Student: The target is a MarR-type helix-turn-helix domain protein from Alphaproteobacteria. What site does it offer our 84-residue minibinder?

Target sequence: MSNGSAFRNAVLSGTFTYTPRPDPVPADLRMSWGLAVLLLALLYSKGKKSNFQKLQFLAHSVRLPEGREEVRGLLAGQYRPSEVSVRVEPSLNRAVSLAYGLKLVKIERGVSVTLTDSGKTTAEAIAKAGDLLEEELKFLREVAPRVTDILMKRVWRLEDLI

Starting binder sequence: SLWDEIRGGYRRYRRYDRRGAGSLTEEELEEALDLLDDIYFFLRFMFPPDPDYEEESREILEDLRRTRPELERSYRRHQRRRRQ

Predicted structure:
Amino acid sequence: MSNGSAFRNAVLSGTFTYTPRPDPVPADLRMSWGLAVLLLALLYSKGKKSNFQKLQFLAHSVRLPEGREEVRGLLAGQYRPSEVSVRVEPSLNRAVSLAYGLKLVKIERGVSVTLTDSGKTTAEAIAKAGDLLEEELKFLREVAPRVTDILMKRVWRLEDLI
Amino acid sequence: SLWDEIRGGYRRYRRYDRRGAGSLTEEELEEALDLLDDIYFFLRFMFPPDPDYEEESREILEDLRRTRPELERSYRRHQRRRRQ
């Protein structure tokens, strides 16, 4: 049984309940964290749509306070894009697969990731619900609209790899 | 499936590439390069979880790598002309 099944079932059934407590996040909630980050990143992106490069960048950047501040500095012109370290987050890969299978996102024009109506409803519920994602939500709301395709080309350096 | 979506994106890219970079408008070149970069990113870094698609993925990656330079040169030529 996969680590994401409990969260997925709760979201699909409409009975998802989260009671915040001062405790460490278990492995199942880390998988749910990836899905929540995906849906929030899309919610705050223009048109409720994004692409894989932006989503991975946001997922990597949002994880820790240092990463969030690094990106704020990048957008403020304090760094060159080549100075920013990024890594692919496997939890986001799994979140994309899960969200697609749950019909929370769709793929348009073969590459654009867009929230469906149910995905938007779920993302809005997550945005309203959680103490645990407060800093992540603030970051994504601020930053997701400012991430551009040009910036992604410089951060991921695809032209050097292709 | 998600793989069918990516495959569909690749087929859209191929339609642009078959026409030849010289016959595409600046807007079409931008769309083709955006498709290419997104498909490449998915296949290269998000890695398909299913070994059944590994060979197809490798073939697509090689095709994207081989075909990108002419599209990019044509796109940059259009941008230079517009600035003049």
């Amino acid at each position: 049984m996969s680590n994401g099944s409990a969260f997925r079932n709760a979201v699909l059934s409409g009975t998802f309940t989260y009671t915040p407590r001062p405790d460490p996040v278990p492995a199942d909630l880390r998988m749910s964290w990836g899905l929540a980050v995906l849906l929030l990143a899309l919610l705050y992106s223009k048109g409720k749509k994004s692409n894989f490069q932006k989503l991975q960048f946001l997922a990597h950047s949002v994880r820790l306070p240092e990463g969030r501040e690094e990106v704020r500095g990048l957008l403020a012109g304090q760094y060159r894009p080549s100075e920013v370290s990024v890594r692919v987050e496997p939890s986001l890969n799994r979140a994309v697969s899960l969200a697609y299978g749950l019909k929370l996102v769709k793929i348009e024009r073969g590459v654009s990731v867009t929230l469906t109506d149910s995905g938007k409803t779920t993302a809005e519920a997550i945005a309203k619900a959680g103490d645990l994602l407060e800093e992540e939500l603030k970051f994504l709301r601020e930053v997701a609209p400012r991430v551009t395709d040009i910036l992604m080309k410089r951060v991921w350096r695809l032209e050097d790899l292709i | 499936s998600l793989w069918d979506e990516i495959r569909g994106g690749y087929r859209r890219y191929r339609r642009y590439d078959r026409r030849g970079a010289g016959s595409l408008t600046e807007e079409e070149l931008e769309e083709a390069l955006d498709l290419l970069d997104d498909i490449y990113f998915f296949l290269r870094f998000m890695f398909p979880p299913d070994p059944d698609y590994e060979e197809e993925s490798r073939e697509i990656l090689e095709d994207l790598r081989r075909t990108r330079p002419e599209l990019e040169r044509s796109y940059r030529r259009h941008q230079r002309r517009r600035r003049q």

Tutor: A mostly helical surface, with some strand and loop. The binder's first helix meets target Y100 and I107, its second lies across F52, Q53 and V111, and its third reaches I162. All structures and outcomes here are computed, not measured.

Student: What happens with binder replacements I6M, F41T and R65L?

Tutor: The mutant ranks lower, so the start remains the running best. In the second helix, F41 rested against target F52, Q53, Q56, W156 and L158, while I6 touched target F52 and R65 touched I162. Small, polar threonine may cover that broad patch poorly, but no reliable pose emerges to show which replacement matters.

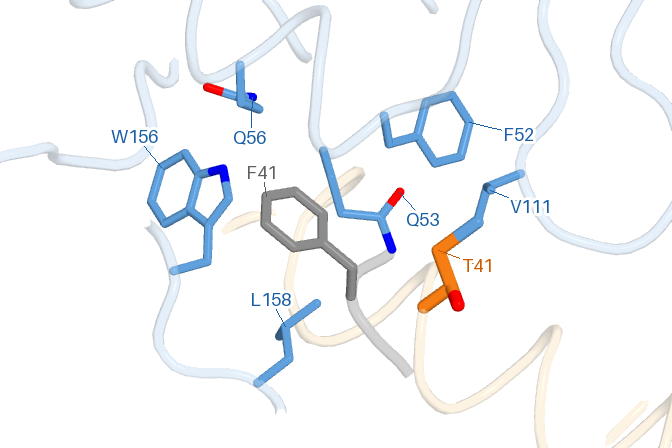
F41T near target F52, Q53, Q56 and W156, with the old side chain gray, the new one orange and target residues blue. Only one of the repeated predictions is pictured each time, with dashes for its possible hydrogen bonds; only those that persist from model to model count as bonds in the text.

Student: And E5N with L35K?

Tutor: Predicted affinity decreases sharply, and neither is kept. E5 hydrogen-bonded to target Y100, and L35 lay against target V111. The mutant cannot be placed confidently. One plausible cost is putting charged lysine against a nonpolar valine.

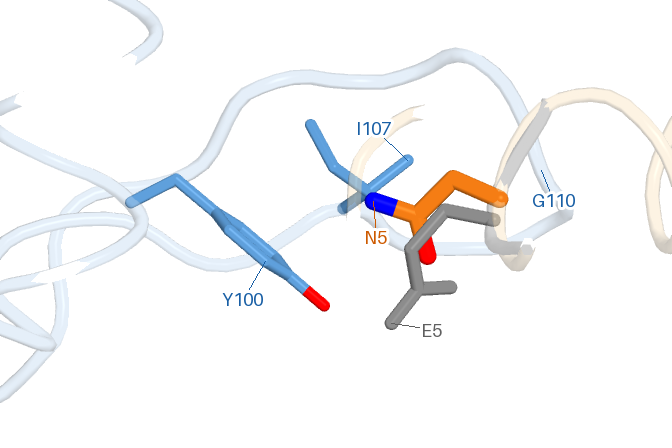
E5N overlaid on the earlier pose, beside target Y100 and I107.

Student: How about E5D and F45Y?

Tutor: This is a far better predicted binder and becomes the running best. The shorter D5 keeps its contacts with target Y100 and I107. Y45 still touches target V88 and L161, and its backbone takes over the hydrogen bond to target N93 from binder M46. These small shifts don't fully explain the gain, and neither replacement can claim it alone.

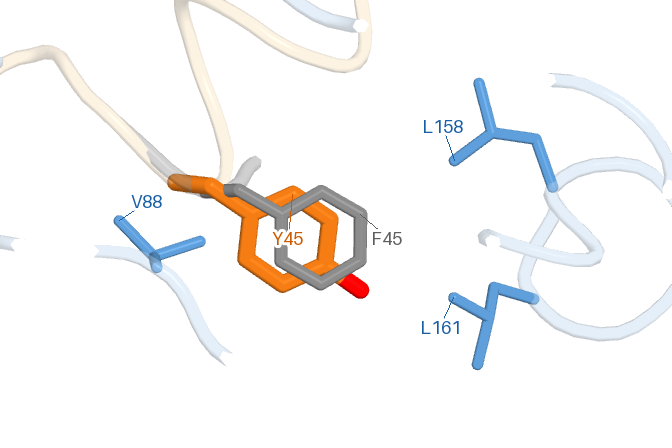
F45Y among target V88, L158 and L161.

Student: What do E30D and D38N do?

Tutor: They are computed to be strongly unfavorable and are dropped. Position 30 has no stable target contact either way. D38 hydrogen-bonded to target Q53, whereas N38 bonds to the backbone of target F52 and G110. Elsewhere, binder M46 regains its bond, but D34 loses its salt bridge to target K153, and I39 and Y45 lose contact with target V111 and V88, respectively. Those losses may outweigh the new bonds.

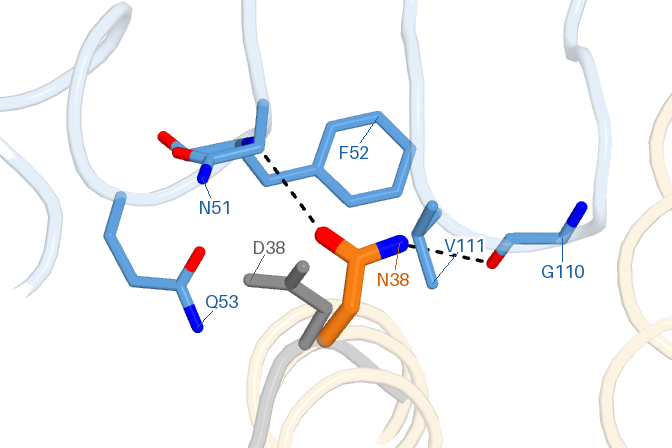
D38N with target F52, Q53, G110 and V111.

Student: What about S1V, D38V and R68L?

Tutor: That mutant ranks far lower and is discarded. Valine's side chain cannot reproduce D38's hydrogen bond to target Q53, which may matter. However, S1's backbone bonded to target Y100 and R68 touched target E159 and I162, and without a dependable pose the cause stays open.

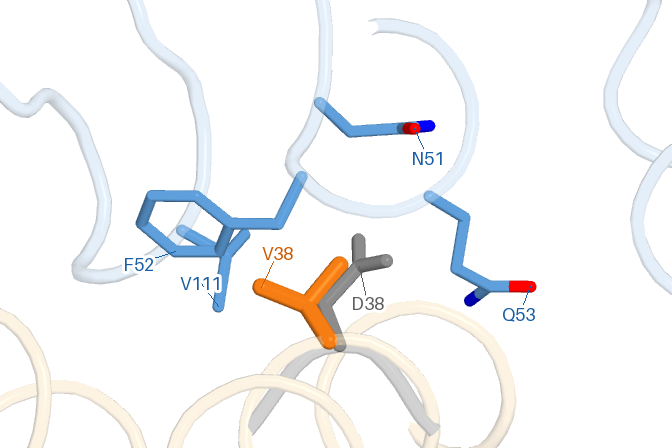
D38V overlaid on the earlier pose, near target N51, Q53 and V111.

Student: And D38N with Y40F and F42Y?

Tutor: Predicted affinity increases, and all three carry forward. N38 trades the bond to target Q53 for bonds to the backbone of target F52 and V111. Its amide can both donate and accept hydrogen bonds, which may suit exposed backbone. F40 keeps touching target I162, Y42 stays against target F52, and binder R65 gains a bond to the target's L161 backbone. Since D38N also appeared in a much poorer mutant, its companions seem to matter.

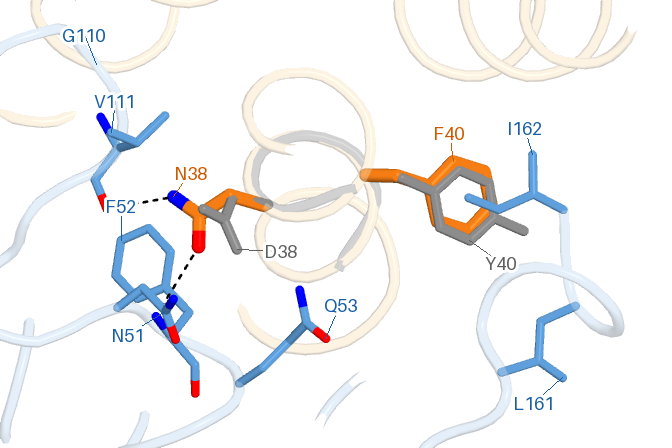
D38N and Y40F with target F52, V111, L161 and I162.

Student: How do L2V and D5F fare?

Tutor: They make a far poorer predicted binder, so neither stays. Both original residues held the first helix against target Y100 and I107. No trustworthy pose results, but valine has less reach than leucine, and phenylalanine cannot supply D5's side-chain hydrogen bond, so either could loosen this end.

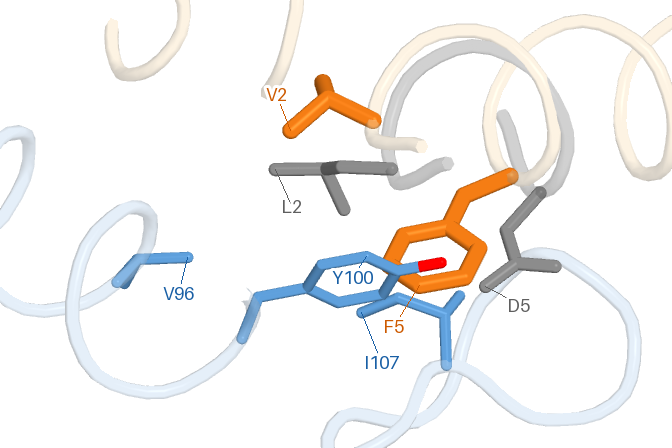
L2V and D5F overlaid on the earlier pose, by target Y100 and I107.

Student: What comes of F47A and R68F?

Tutor: The mutant ranks higher and is the new running best. Loop position 47 makes no lasting target contact before or after. In the third helix, R68 touched target I162, while F68 covers E159 too, perhaps because a ring offers a broader surface. Binder D37 also gains a backbone hydrogen bond to target Q53 and a salt bridge to K153. The credit can't be divided.

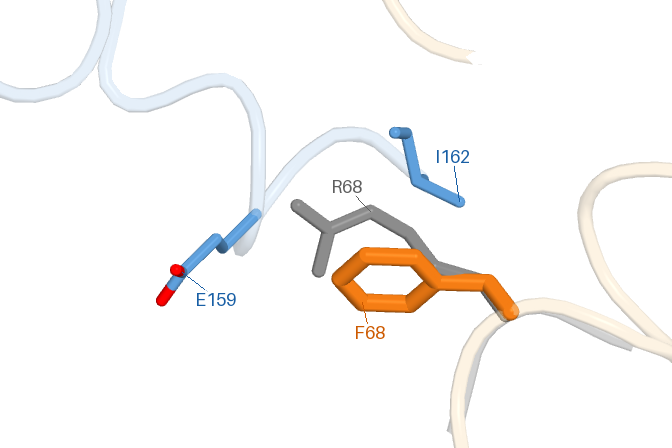
R68F beside target E159 and I162.

Student: And N38P, R65I and F68W?

Tutor: Predicted affinity decreases steeply, leaving the running best unchanged. Proline lacks the amide with which N38 bonded to the target backbone, and it tends to distort helices, so it is a natural suspect. R65 and F68 both touched target I162, though, and the mutant's placement is uncertain.

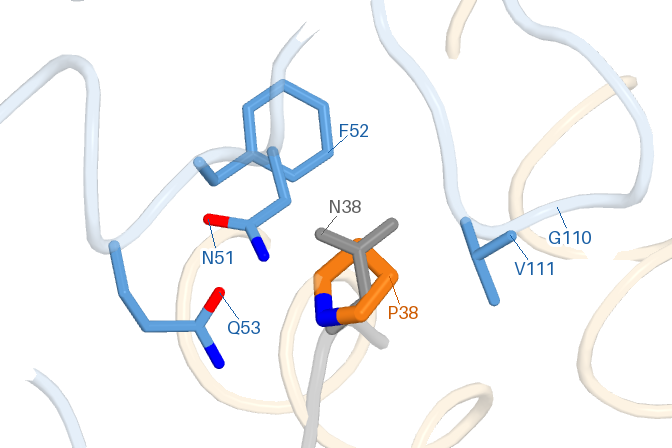
N38P overlaid on the earlier pose, near target F52, G110 and V111.

Student: What about S1D with M46G?

Tutor: The pair is computed to be very unfavorable and is set aside. S1 bonded through its backbone to target Y100, and M46 nestled among target F52, Q56, N93 and V96. There is no clear pose, but glycine would presumably empty that space and weaken the helix.

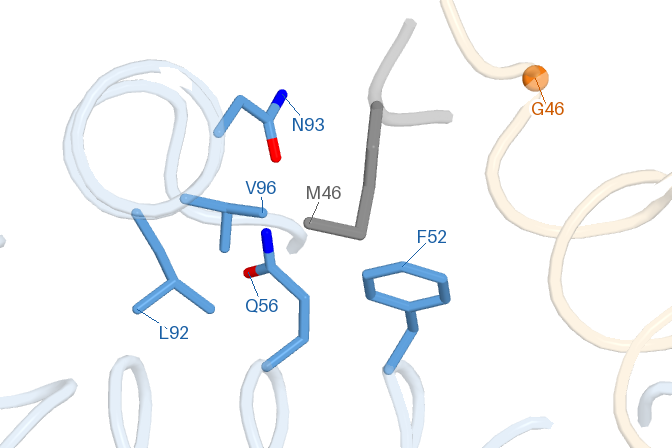
M46G overlaid on the earlier pose, among target F52, Q56, N93 and V96.

Student: And L35I with M46R?

Tutor: This ranks far lower too, so L35 and M46 stay. Arginine would bring charge into methionine's partly nonpolar niche, and isoleucine's different branching may fit poorly where L35 met target G110 and V111. Both are inferences, since the complex isn't reliably placed.

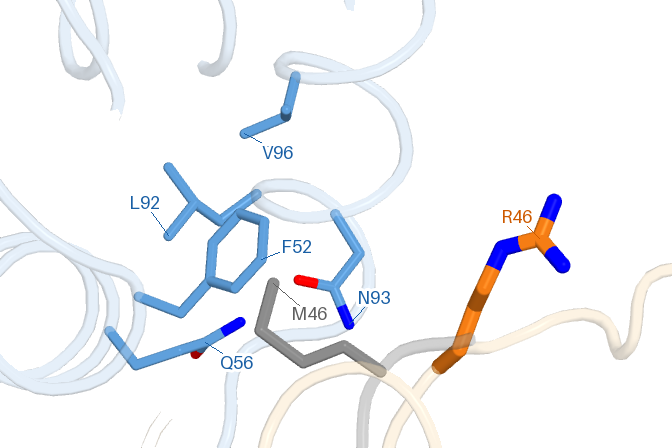
M46R with target F52, Q56, N93 and V96.

Student: How do W3F, E30D and F41L turn out?

Tutor: They give a better predicted binder, and all are adopted. Position 3 has no persistent target contact, and D30 only grazes target K153. L41 retains target F52 and Q53 but gives up Q56 and W156. Meanwhile, the salt bridge to K153 passes from binder D37 to D34, binder L33 meets that lysine, and N38 gains a bond to the target's Q53 backbone. The helix may be settling differently, though no replacement is isolated.

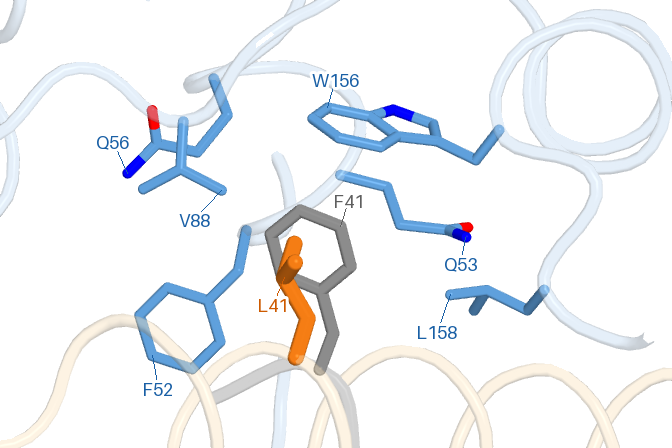
F41L near target F52, Q53, Q56 and W156.

Student: What happens with E31R and Y42K?

Tutor: Predicted affinity decreases greatly, and both are rejected. E31 formed a salt bridge with target R109, so arginine could turn attraction into repulsion. Lysine also removes the ring that lay against target F52. With no credible pose, either explanation is possible.

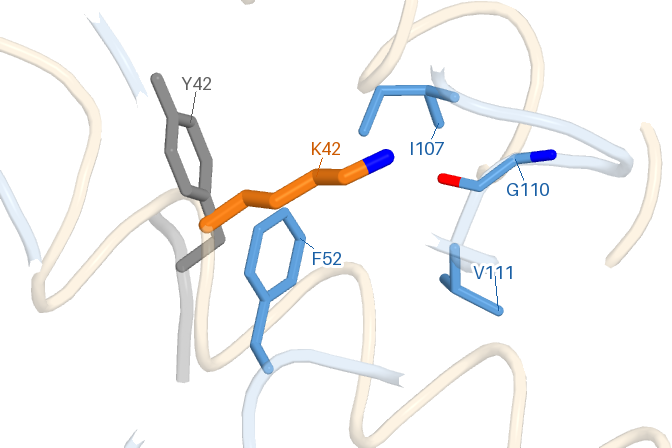
Y42K overlaid on the earlier pose, beside target F52, I107 and V111.

Student: And D5N with Y75W?

Tutor: The ranking is about level, so the running best stands. N5 keeps the hydrogen bond to target Y100 and contact with I107, but no longer packs against Y100. In the third helix, W75 adds target I150 to the K153 contact. Asparagine looks tolerable at position 5, which casts suspicion on L35K earlier, albeit in a different background.

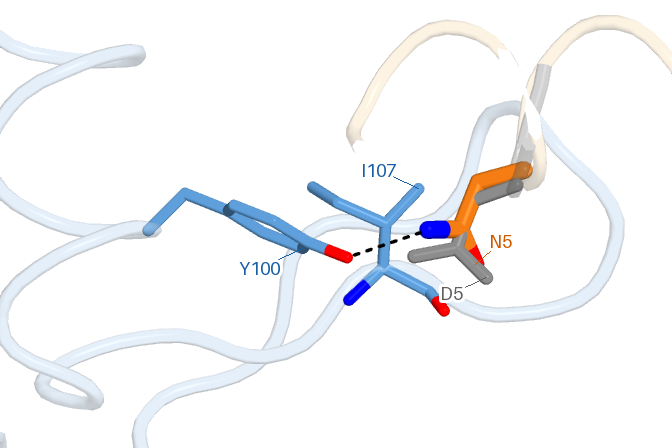
D5N beside target Y100 and I107.

Student: What about I6M, F40Y and Y75L?

Tutor: The result is a much poorer predicted binder, which is not kept. I6, F40 and Y75 touched target F52, I162 and K153, respectively, and the mutant has no convincing pose. Tyrosine served at position 40 in earlier designs, while I6M has now appeared in two poorer mutants. That is suggestive, but I6M never came alone.

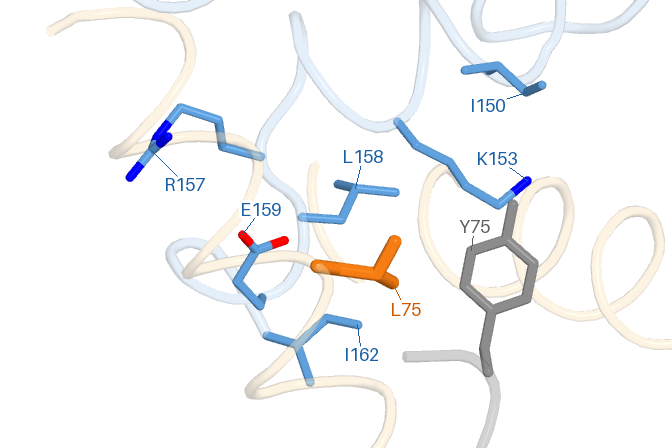
Y75L overlaid on the earlier pose, near target I150, K153 and L158.

Student: How about I6A and E31D?

Tutor: They are computed to be highly unfavorable, and neither carries forward. Both shorten a contacting side chain: alanine may fall short of target F52, and aspartate may struggle to reach target R109 despite keeping the charge. The pose is too uncertain to tell.

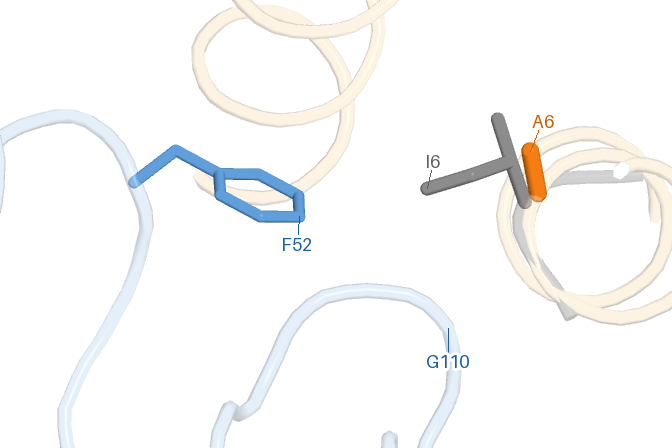
I6A overlaid on the earlier pose, by target F52 and G110.

Student: And D37G with R83Q?

Tutor: This mutant ranks higher and becomes the running best. Position 83 has no steady partner on the target. D37 lay against target L158, whereas G37 just brushes Q53, L158 and L161. Binder N38 gains packing and a hydrogen bond with target Q53, and L41 reaches target W156, although L33 leaves target K153. Removing a side chain may let its neighbors approach, but R83Q could contribute too.

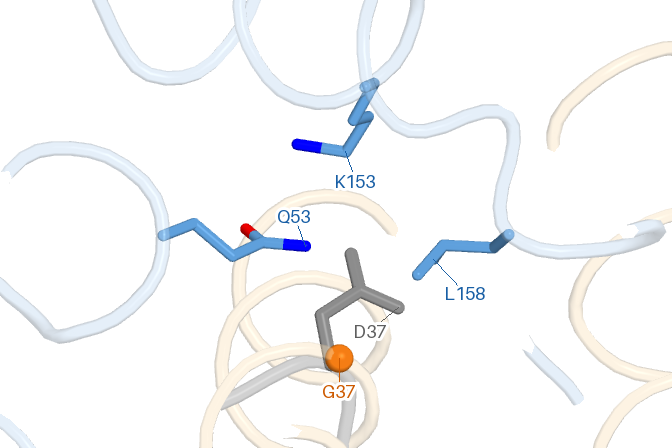
D37G with target Q53, K153 and L158.

Student: Which design is best overall?

Tutor: That one, which ranks far higher than the start and has a confidently predicted interface. It carries W3F, E5D, E30D, D37G, D38N, Y40F, F41L, F42Y, F45Y, F47A, R68F and R83Q.

Final binder sequence: SLFDDIRGGYRRYRRYDRRGAGSLTEEELDEALDLLGNIFLYLRYMAPPDPDYEEESREILEDLRRTFPELERSYRRHQRRRQQ

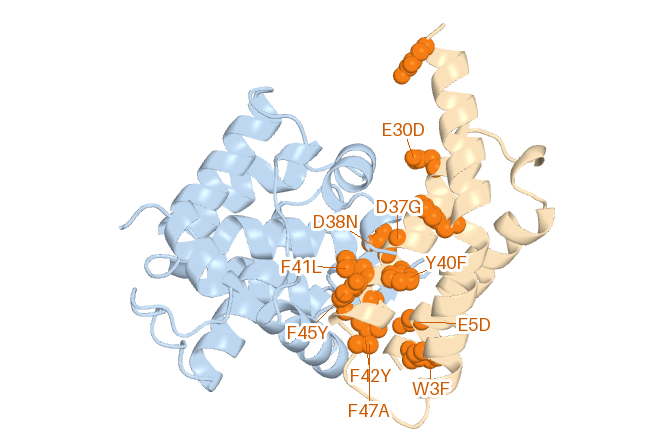
The final complex, with the target pale blue, the binder pale orange and side chains that differ from the start as orange spheres.

Student: So what does this target want from a binder?

Tutor: The predictions favor nonpolar or aromatic cover around target F52, supplied by binder I6, L41, Y42 and M46, with L35 and I39 against target V111. Within that patch, they favor an amide at binder position 38 for hydrogen bonds to the target backbone, given suitable neighbors, and they accommodate glycine at 37.

At one end, they favor binder L2 and a small hydrogen-bonding residue at 5 against target Y100 and I107. At the other, they favor aromatic rings at binder 40, 45 and 68 around target L161 and I162. Acidic binder residues complete the fit, with E31 facing target R109, and D30 and D34 facing target K153.

Because replacements always came in groups, the warnings are tentative. Still, the predictions argue against positive charge at binder 31, 35, 42 or 46, valine or proline at 38, a bulky ring at 5, and much smaller side chains at 6 or 46.